The target was the cupin domain protein from Legionella israelensis.

Target sequence: MRILNYFEVLKEKEQFPQGKTNINILKLFEQLPEAAFACGYLSPAGKQRKHWHKTGMDIFIIKEGEGILHTADVDKMSETASNFENHSVKAGDIYYIGTYQVHALENSSDIPLIWLNIAPISHGQSDIFFI

Starting minibinder: SPKEMMLKMMKGALEGAKQYYDMAKAMLSQVEDKLKEAGGDDPELKEMAEQLKQIMEMLKEIMKMIRDAIAVVKN

Predicted starting complex, target first:
Amino acid sequence: MRILNYFEVLKEKEQFPQGKTNINILKLFEQLPEAAFACGYLSPAGKQRKHWHKTGMDIFIIKEGEGILHTADVDKMSETASNFENHSVKAGDIYYIGTYQVHALENSSDIPLIWLNIAPISHGQSDIFFI
Amino acid sequence: SPKEMMLKMMKGALEGAKQYYDMAKAMLSQVEDKLKEAGGDDPELKEMAEQLKQIMEMLKEIMKMIRDAIAVVKN
């Protein structure tokens, strides 16, 4: 049931290749800019673009599925990435991503990967850098 | 500390989700009252009511996820 509800909402609202969901009602509630949230969804074999932020942190709470978390370090001077690593993630996992840290989720399973992200609203606006 | 920052952000997000849920609930109540006044046969109001119900269900799940995550991080 919950997978079907998330799938329908994300399917209608998924306009970005990053796998992020922009629920219109969340835009109306930008009164808490330091702790905004978004629902994420990746179908099997789906992969986010690798990205990083200069301020704050991202919190990830994995609701359903399993996958791979890709990470790397970003040099503050050159803004280039190095030290690429892969971490297994699964439903129930909770983690954070600090500043100057590349991250992206990949769905390596045959069921949907679904998560909640909590981050400053700027992480979906001006404070996001792709590699 | 990262733990203190995580807890602060999760508690803020939980408060926000509660506010969004209460607003959606109030909007749904108003939409349902208007739908009843229209004799239950207004397709735009019906669609709005369904969208509000789906948003409330999602927010309820989000609040549960955040509350559970807070409990885990505190321990």
């Amino acid at each position: 049931m919950r997978i079907l509800n998330y799938f329908e909402v994300l399917k209608e609202k998924e306009q970005f290749p990053q796998g992020k969901t922009n629920i219109n009602i969340l835009k109306l509630f930008e009164q808490l800019p330091e702790a905004a949230f978004a629902c994420g969804y990746l179908s099997p074999a789906g992969k986010q673009r690798k990205h990083w932020h200069k301020t704050g942190m991202d919190i990830f709470i994995i609701k359903e599925g399993e996958g791979i978390l890709h990470t790397a370090d970003v040099d503050k001077m050159s803004e280039t990435a190095s030290n690429f690593e892969n971490h297994s993630v699964k439903a129930g996992d909770i983690y954070y991503i600090g500043t100057y840290q590349v991250h992206a989720l990949e769905n390596s399973s045959d069921i949907p990967l679904i998560w909640l992200n909590i981050a400053p609203i700027s992480h979906g606006q001006s404070d996001i850098f792709f590699i | 500390s990262p733990k203190e920052m995580m807890l602060k952000m999760m508690k803020g997000a939980l408060e926000g989700a509660k506010q969004y849920y209460d607003m959606a609930k109030a909007m749904l109540s108003q939409v349902e009252d208007k739908l009843k006044e229209a004799g239950g046969d207004d397709p735009e109001l019906k669609e709005m009511a369904e969208q509000l119900k789906q948003i409330m269900e999602m927010l309820k799940e989000i609040m549960k996820m955040i509350r559970d995550a807070i409990a885990v991080v505190k321990n």

All structures and outcomes described here were predicted computationally, and none was tested by experiment.

## Mutant 1: E15->Q and Y20->N

Together, E15->Q and Y20->N in the binder's first helix were predicted to improve binding. Binder Y20 had rested against target F29 and F37 and hydrogen-bonded to the F29 backbone. The smaller N20 met target L28 instead, and the binder shifted, while position 15 lost a marginal touch with target L32. Removing the ring may have allowed a better fit, although neither replacement was tested alone. This mutant became the parent sequence.

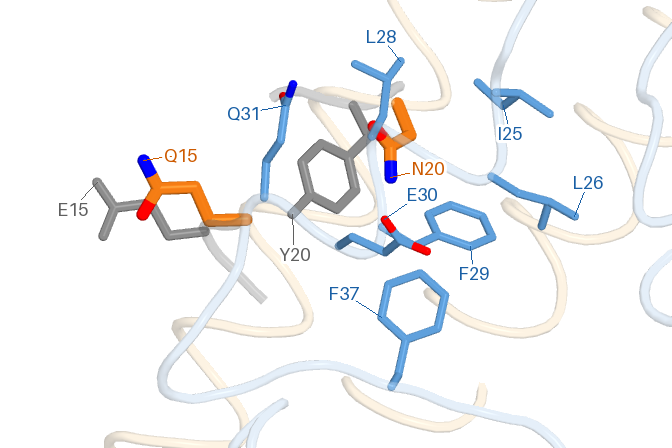
Y20->N and E15->Q near target L28, F29, E30 and F37, with old side chains in gray, new ones in orange and target residues in blue. These views use one predicted model apiece and draw its polar contacts as dashes; the description keeps to bonds found in a majority of the models.

## Mutant 2: G16->F

G16->F, also in the first helix, was predicted to impair binding severely. The glycine had only grazed target F37, whereas phenylalanine reached target L32, P33 and F37. Binder N20, however, lost target L28. The ring probably needed more room than the site offered, a reminder that added contacts can come at a cost. The parent sequence kept G16.

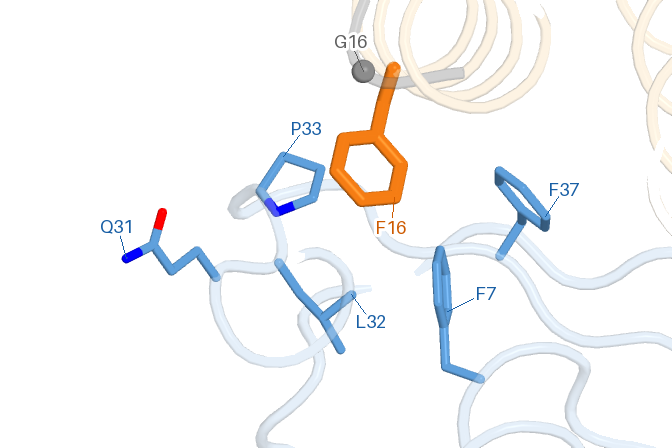
G16->F beside target L32, P33 and F37.

## Mutant 3: M10->L

With M10->L in the first helix, predicted binding was essentially unchanged. Both side chains lay against target I59, suggesting that one sizeable hydrophobic residue could stand in for the other. Elsewhere, binder N20 and M23 gained contacts with target F29, while binder N20 and A69 lost target L28 and I94, respectively. The replacement was not carried forward.

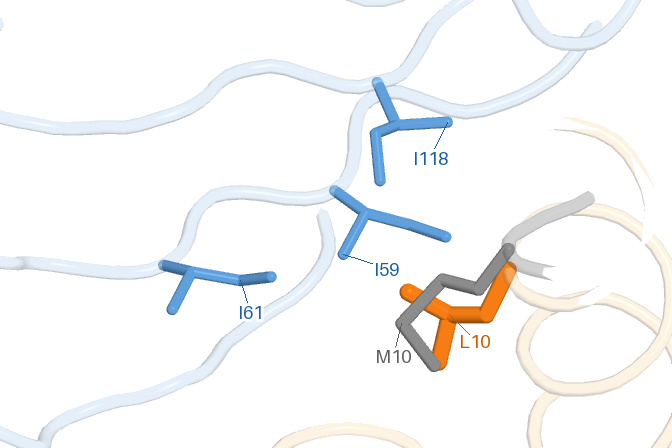
M10->L with target I59, I61 and I118.

## Mutant 4: P2->D and N20->Y

The first-helix pair P2->D and N20->Y was expected to hurt binding. Binder D2 kept proline's contact with target Y96, added a hydrogen bond to it and reached target M57. In a shifted pose, the restored binder Y20 exchanged target L28 for F29 and a hydrogen bond to the E30 backbone. The result fitted a preference for asparagine at position 20, but D2 could also have been responsible. Neither was kept.

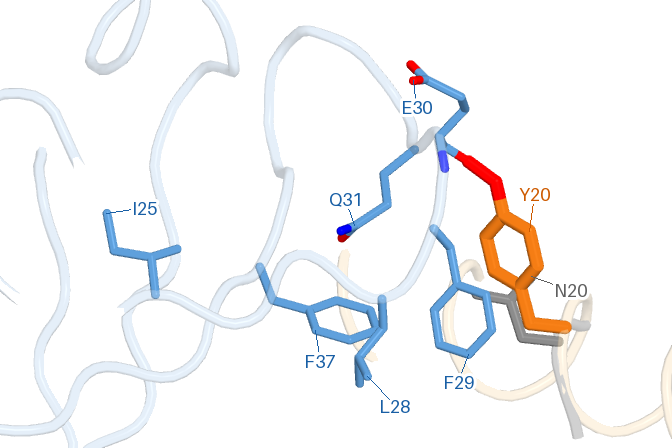
N20->Y among target L28, F29, E30 and F37.

## Mutant 5: M9->Q and M58->V

Combining M9->Q in the first helix with M58->V in the second was predicted to impair binding greatly. Binder M9 had nestled among target A35, M57, I59, I118 and A119. Glutamine kept some of this packing and hydrogen-bonded to the backbones of target M57 and I118, but those bonds may not have repaid the cost of burying a polar amide. Binder position 58 touched target Y6 before and after, though its replacement may have contributed too. Both were dropped.

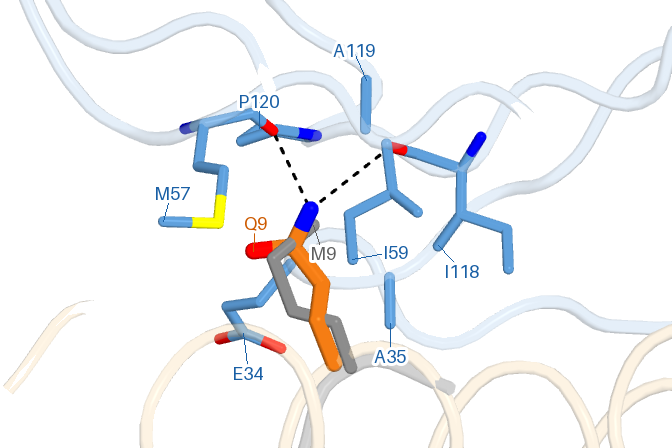
M9->Q surrounded by target A35, M57, I59, I118 and A119.

## Mutant 6: I55->R

I55->R in the second helix was expected to hurt binding and was discarded. Neither side chain held a steady target contact, so the effect seemed indirect. The binder moved, and although its E61 gained target F7, its N20, L59 and I62 lost target L28, F37 and L116, respectively. A long, charged side chain may have been hard to accommodate near this largely hydrophobic surface.

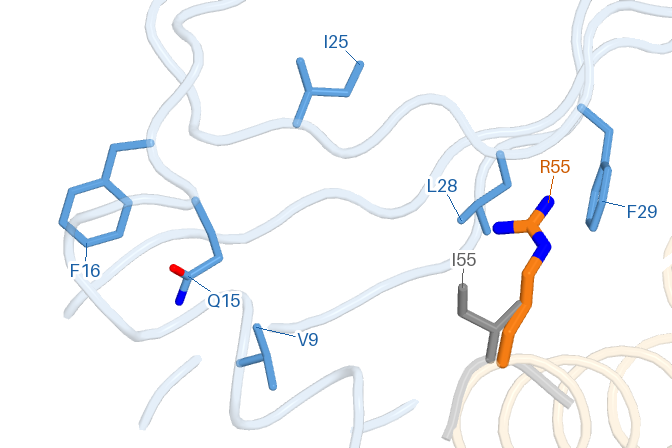
I55->R near target V9, I25, L28 and F29.

## Mutant 7: K60->E

The charge reversal K60->E in the second helix made little difference to predicted binding. Neither lysine nor glutamate engaged the target steadily, which probably explained the tolerance. Binder I55 picked up target F29 without evident benefit, and the parent sequence stayed as it was.

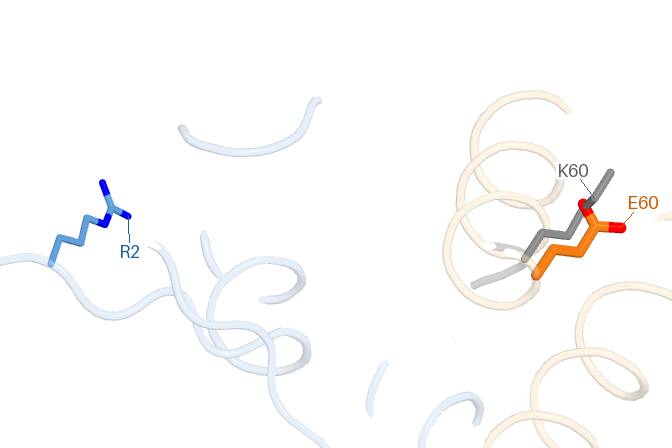
K60->E shown with target R2.

## Mutant 8: P2->W

Predicted binding stayed about level after P2->W at the start of the first helix. Tryptophan leaned on target Y96 as proline had, so its much larger ring found no new partner. Farther away, binder I62 gained target C39. The parent sequence retained P2.

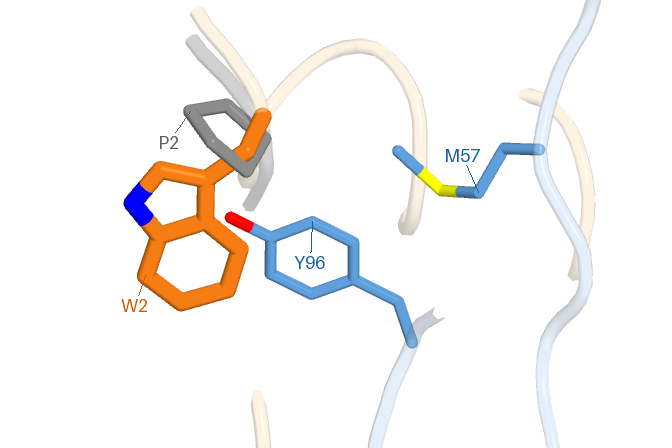
P2->W next to target M57 and Y96.

## Mutant 9: K34->E

K34->E, toward the end of the first helix, was predicted to improve binding. The lysine had only brushed target K20, whereas glutamate settled against T21 in the same target loop. Binder A24, Q30 and L52 also gained target L28, I23 and I25, respectively, while binder E61 lost target K63. Swapping a positive charge for a negative one near target K20 plausibly relieved repulsion and let this stretch lie closer to the binder. This mutant became the parent sequence, carrying Q15, N20 and E34.

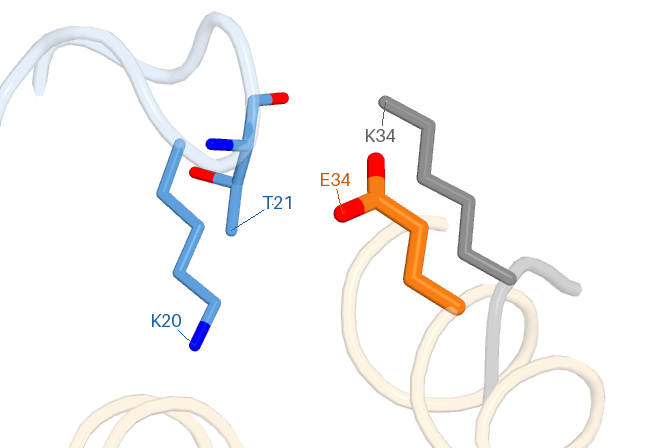
K34->E beside target K20 and T21.

## Mutant 10: Q54->S and E61->R

Made together in the second helix, Q54->S and E61->R were expected to hurt binding. Binder position 54 had no steady partner in either form, but E61 had touched target I3 and arginine did not. The pose changed: binder M5 and M9 gained target G56 and A35, while binder N20 lost a hydrogen bond to the target E30 backbone, and binder M23 and A24 left target K27 and L28. The cost could not be assigned to either replacement, and neither was kept.

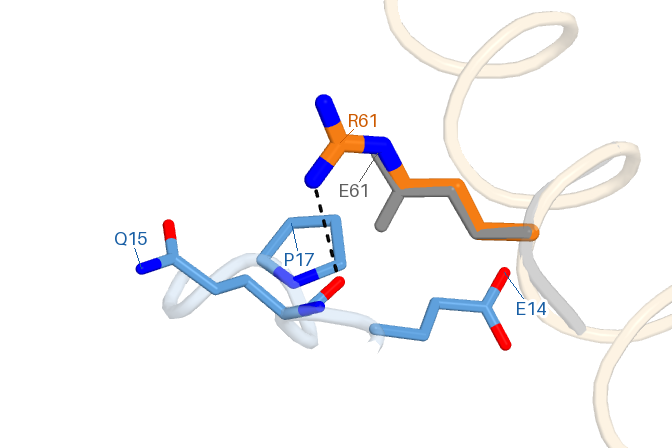
E61->R near target E14, Q15 and P17, with the old binder superimposed on the new pose.

## Mutant 11: K25->N

K25->N in the first helix was predicted to leave binding much the same. Neither residue made a lasting contact with the target. Binder M27 lost target I25, and binder I62 and M65 lost target I3, apparently at little cost. The replacement was not adopted.

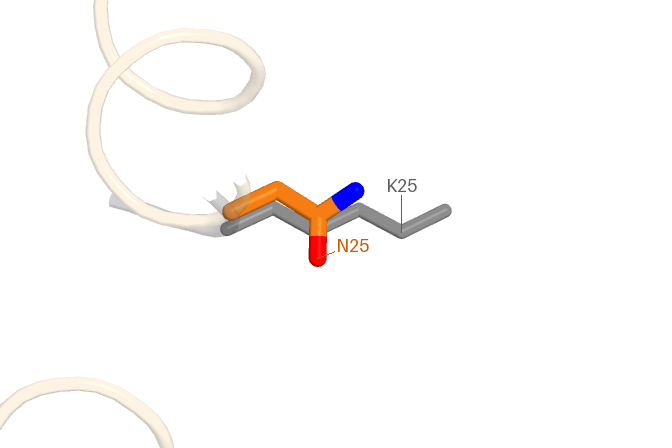
K25->N, with no target residue close enough to be drawn.

## Mutant 12: I62->M

In the second helix, I62->M was expected to hurt binding badly. Methionine preserved the contacts with target F37 and L116 and traded target I3 for Y6, while binder M65 also lost target I3. Those contacts alone explained little, since mutant 11 had tolerated the same losses. A longer, more flexible chain may simply have fitted less well than compact isoleucine. The parent sequence kept I62.

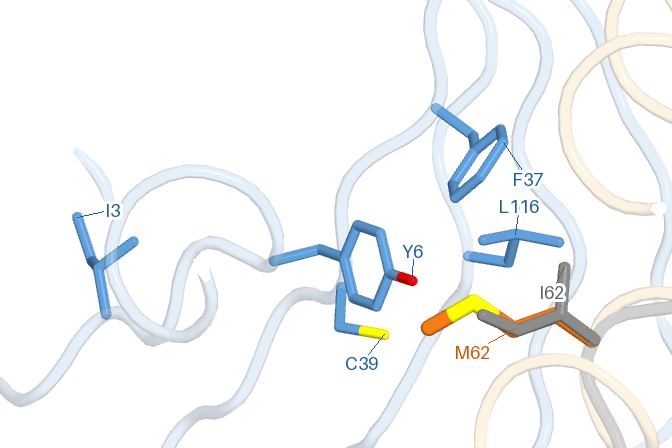
I62->M among target I3, Y6, F37 and L116.

## Mutant 13: P2->V

P2->V was predicted to impair binding and was set aside. Valine still met target Y96, but the distant binder residues L52, M58 and I62 lost target I25, N5 and I3, respectively. The local contacts did not explain why valine fared poorly where tryptophan had been tolerated.

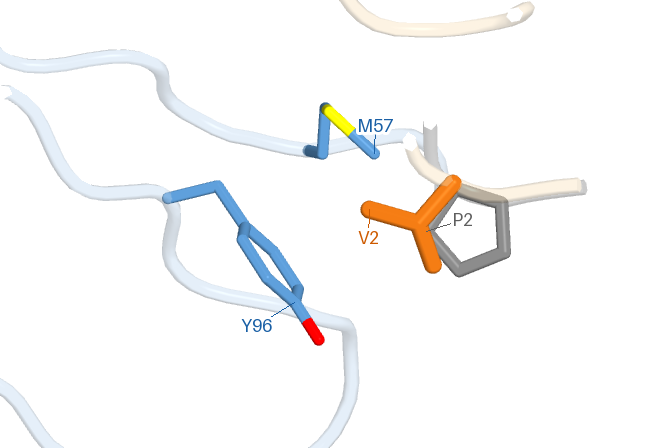
P2->V next to target M57 and Y96.

## Mutant 14: E61->M and I62->L

The adjacent replacements E61->M and I62->L were predicted to impair binding sharply. Binder position 61 switched from target I3 to K63, and binder L62 held target F37 and L116 but lost I3. Binder M58 and M65 also lost target N5 and I3. Leucine branches farther from the backbone than isoleucine, so shape at position 62 may again have mattered, though M61 could have shared the blame. Both were discarded.

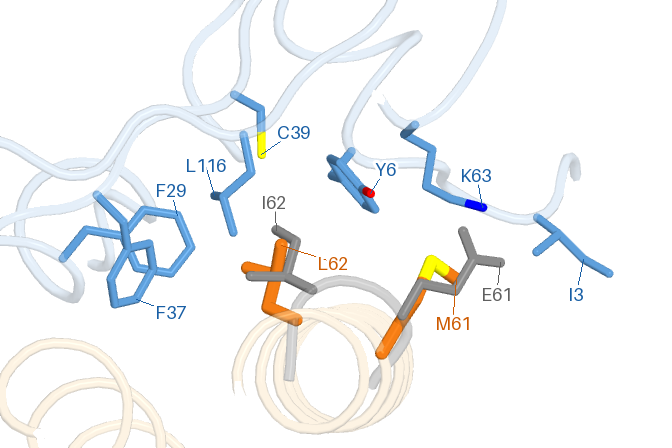
I62->L and E61->M with target I3, F37, K63 and L116.

## Mutant 15: I62->V

I62->V had no appreciable effect on predicted binding. Valine kept target F37 and L116 and lost I3, while binder M58 lost target N5. Valine, like isoleucine, branches at the beta carbon, whereas methionine and leucine do not. This suggested that the site valued that shape more than reach to target I3. The parent sequence was left unchanged.

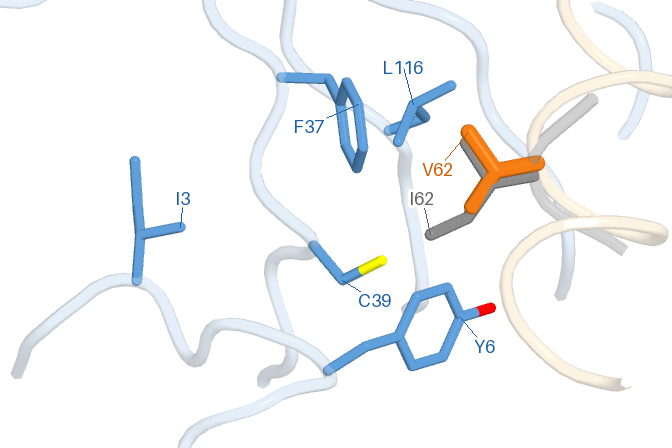
I62->V among target I3, F37, C39 and L116.

## Mutant 16: I55->V and I66->V

Shortening two second-helix residues, through I55->V and I66->V, was expected to hurt binding. In the parent sequence, binder I55 now sat among target V9, I25, L28 and F29, but valine reached only target L10. Binder position 66 went from packing against target L116 and I118 to skimming them, and binder M58, L59 and I62 lost target N5, Y6 and I3. Either smaller side chain, or both, may have left a hydrophobic site underfilled. Neither was retained.

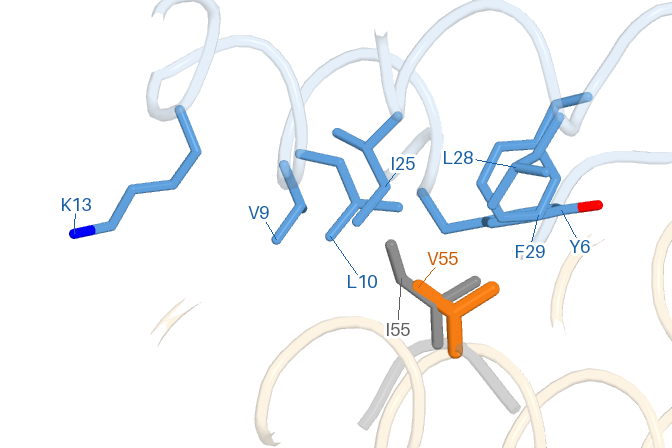
I55->V near target V9, L10, I25, L28 and F29.

## Mutant 17: M10->A

M10->A was predicted to impair binding severely and was rejected. Methionine had lain against target I59 and I118, which alanine scarcely reached. Binder M9 and L59 also lost target I59 and Y6, and binder N20 lost its hydrogen bond to the target E30 backbone. Since leucine had been tolerated in an earlier parent sequence, position 10 appeared to need hydrophobic bulk rather than methionine specifically.

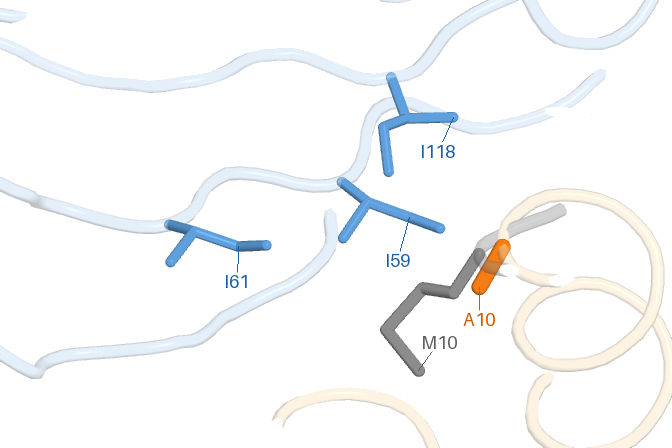
M10->A with target I59, I61 and I118.

## What the predictions favored

The best design was mutant 9, whose replacements E15->Q, Y20->N and K34->E were together expected to help binding greatly relative to the start.

Final sequence: SPKEMMLKMMKGALQGAKQNYDMAKAMLSQVEDELKEAGGDDPELKEMAEQLKQIMEMLKEIMKMIRDAIAVVKN

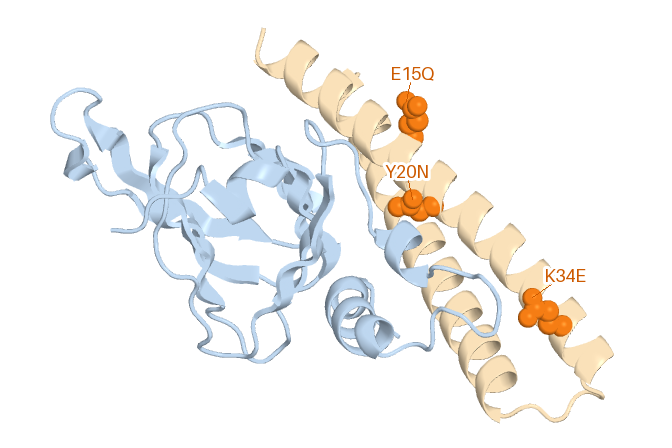
The final complex, with the target in pale blue, the binder in pale orange and the side chains from E15->Q, Y20->N and K34->E as orange spheres.

The modelled interface was mainly hydrophobic. Binder M6, M9 and M10 covered the patch around target M57, I59 and I118, while binder I62, M65 and I66 gathered around target L116, and binder I55 met target V9, I25, L28 and F29. The predictions favored a sizeable nonpolar side chain at binder position 10 and a beta-branched one at 62. Less certainly, because the evidence came mostly from paired replacements, they favored keeping binder M9, I55 and I66.

Polar contacts completed the site. Binder N20 hydrogen-bonded to the backbones of target L28 and E30, and glutamate was favored over lysine at binder position 34, near where binder D42 and E44 formed salt bridges with target K20.

On the binder, the predictions argued against a bulky ring at 16, arginine at 55, valine at 2, methionine at 62 and alanine at 10, and probably against a polar residue at 9.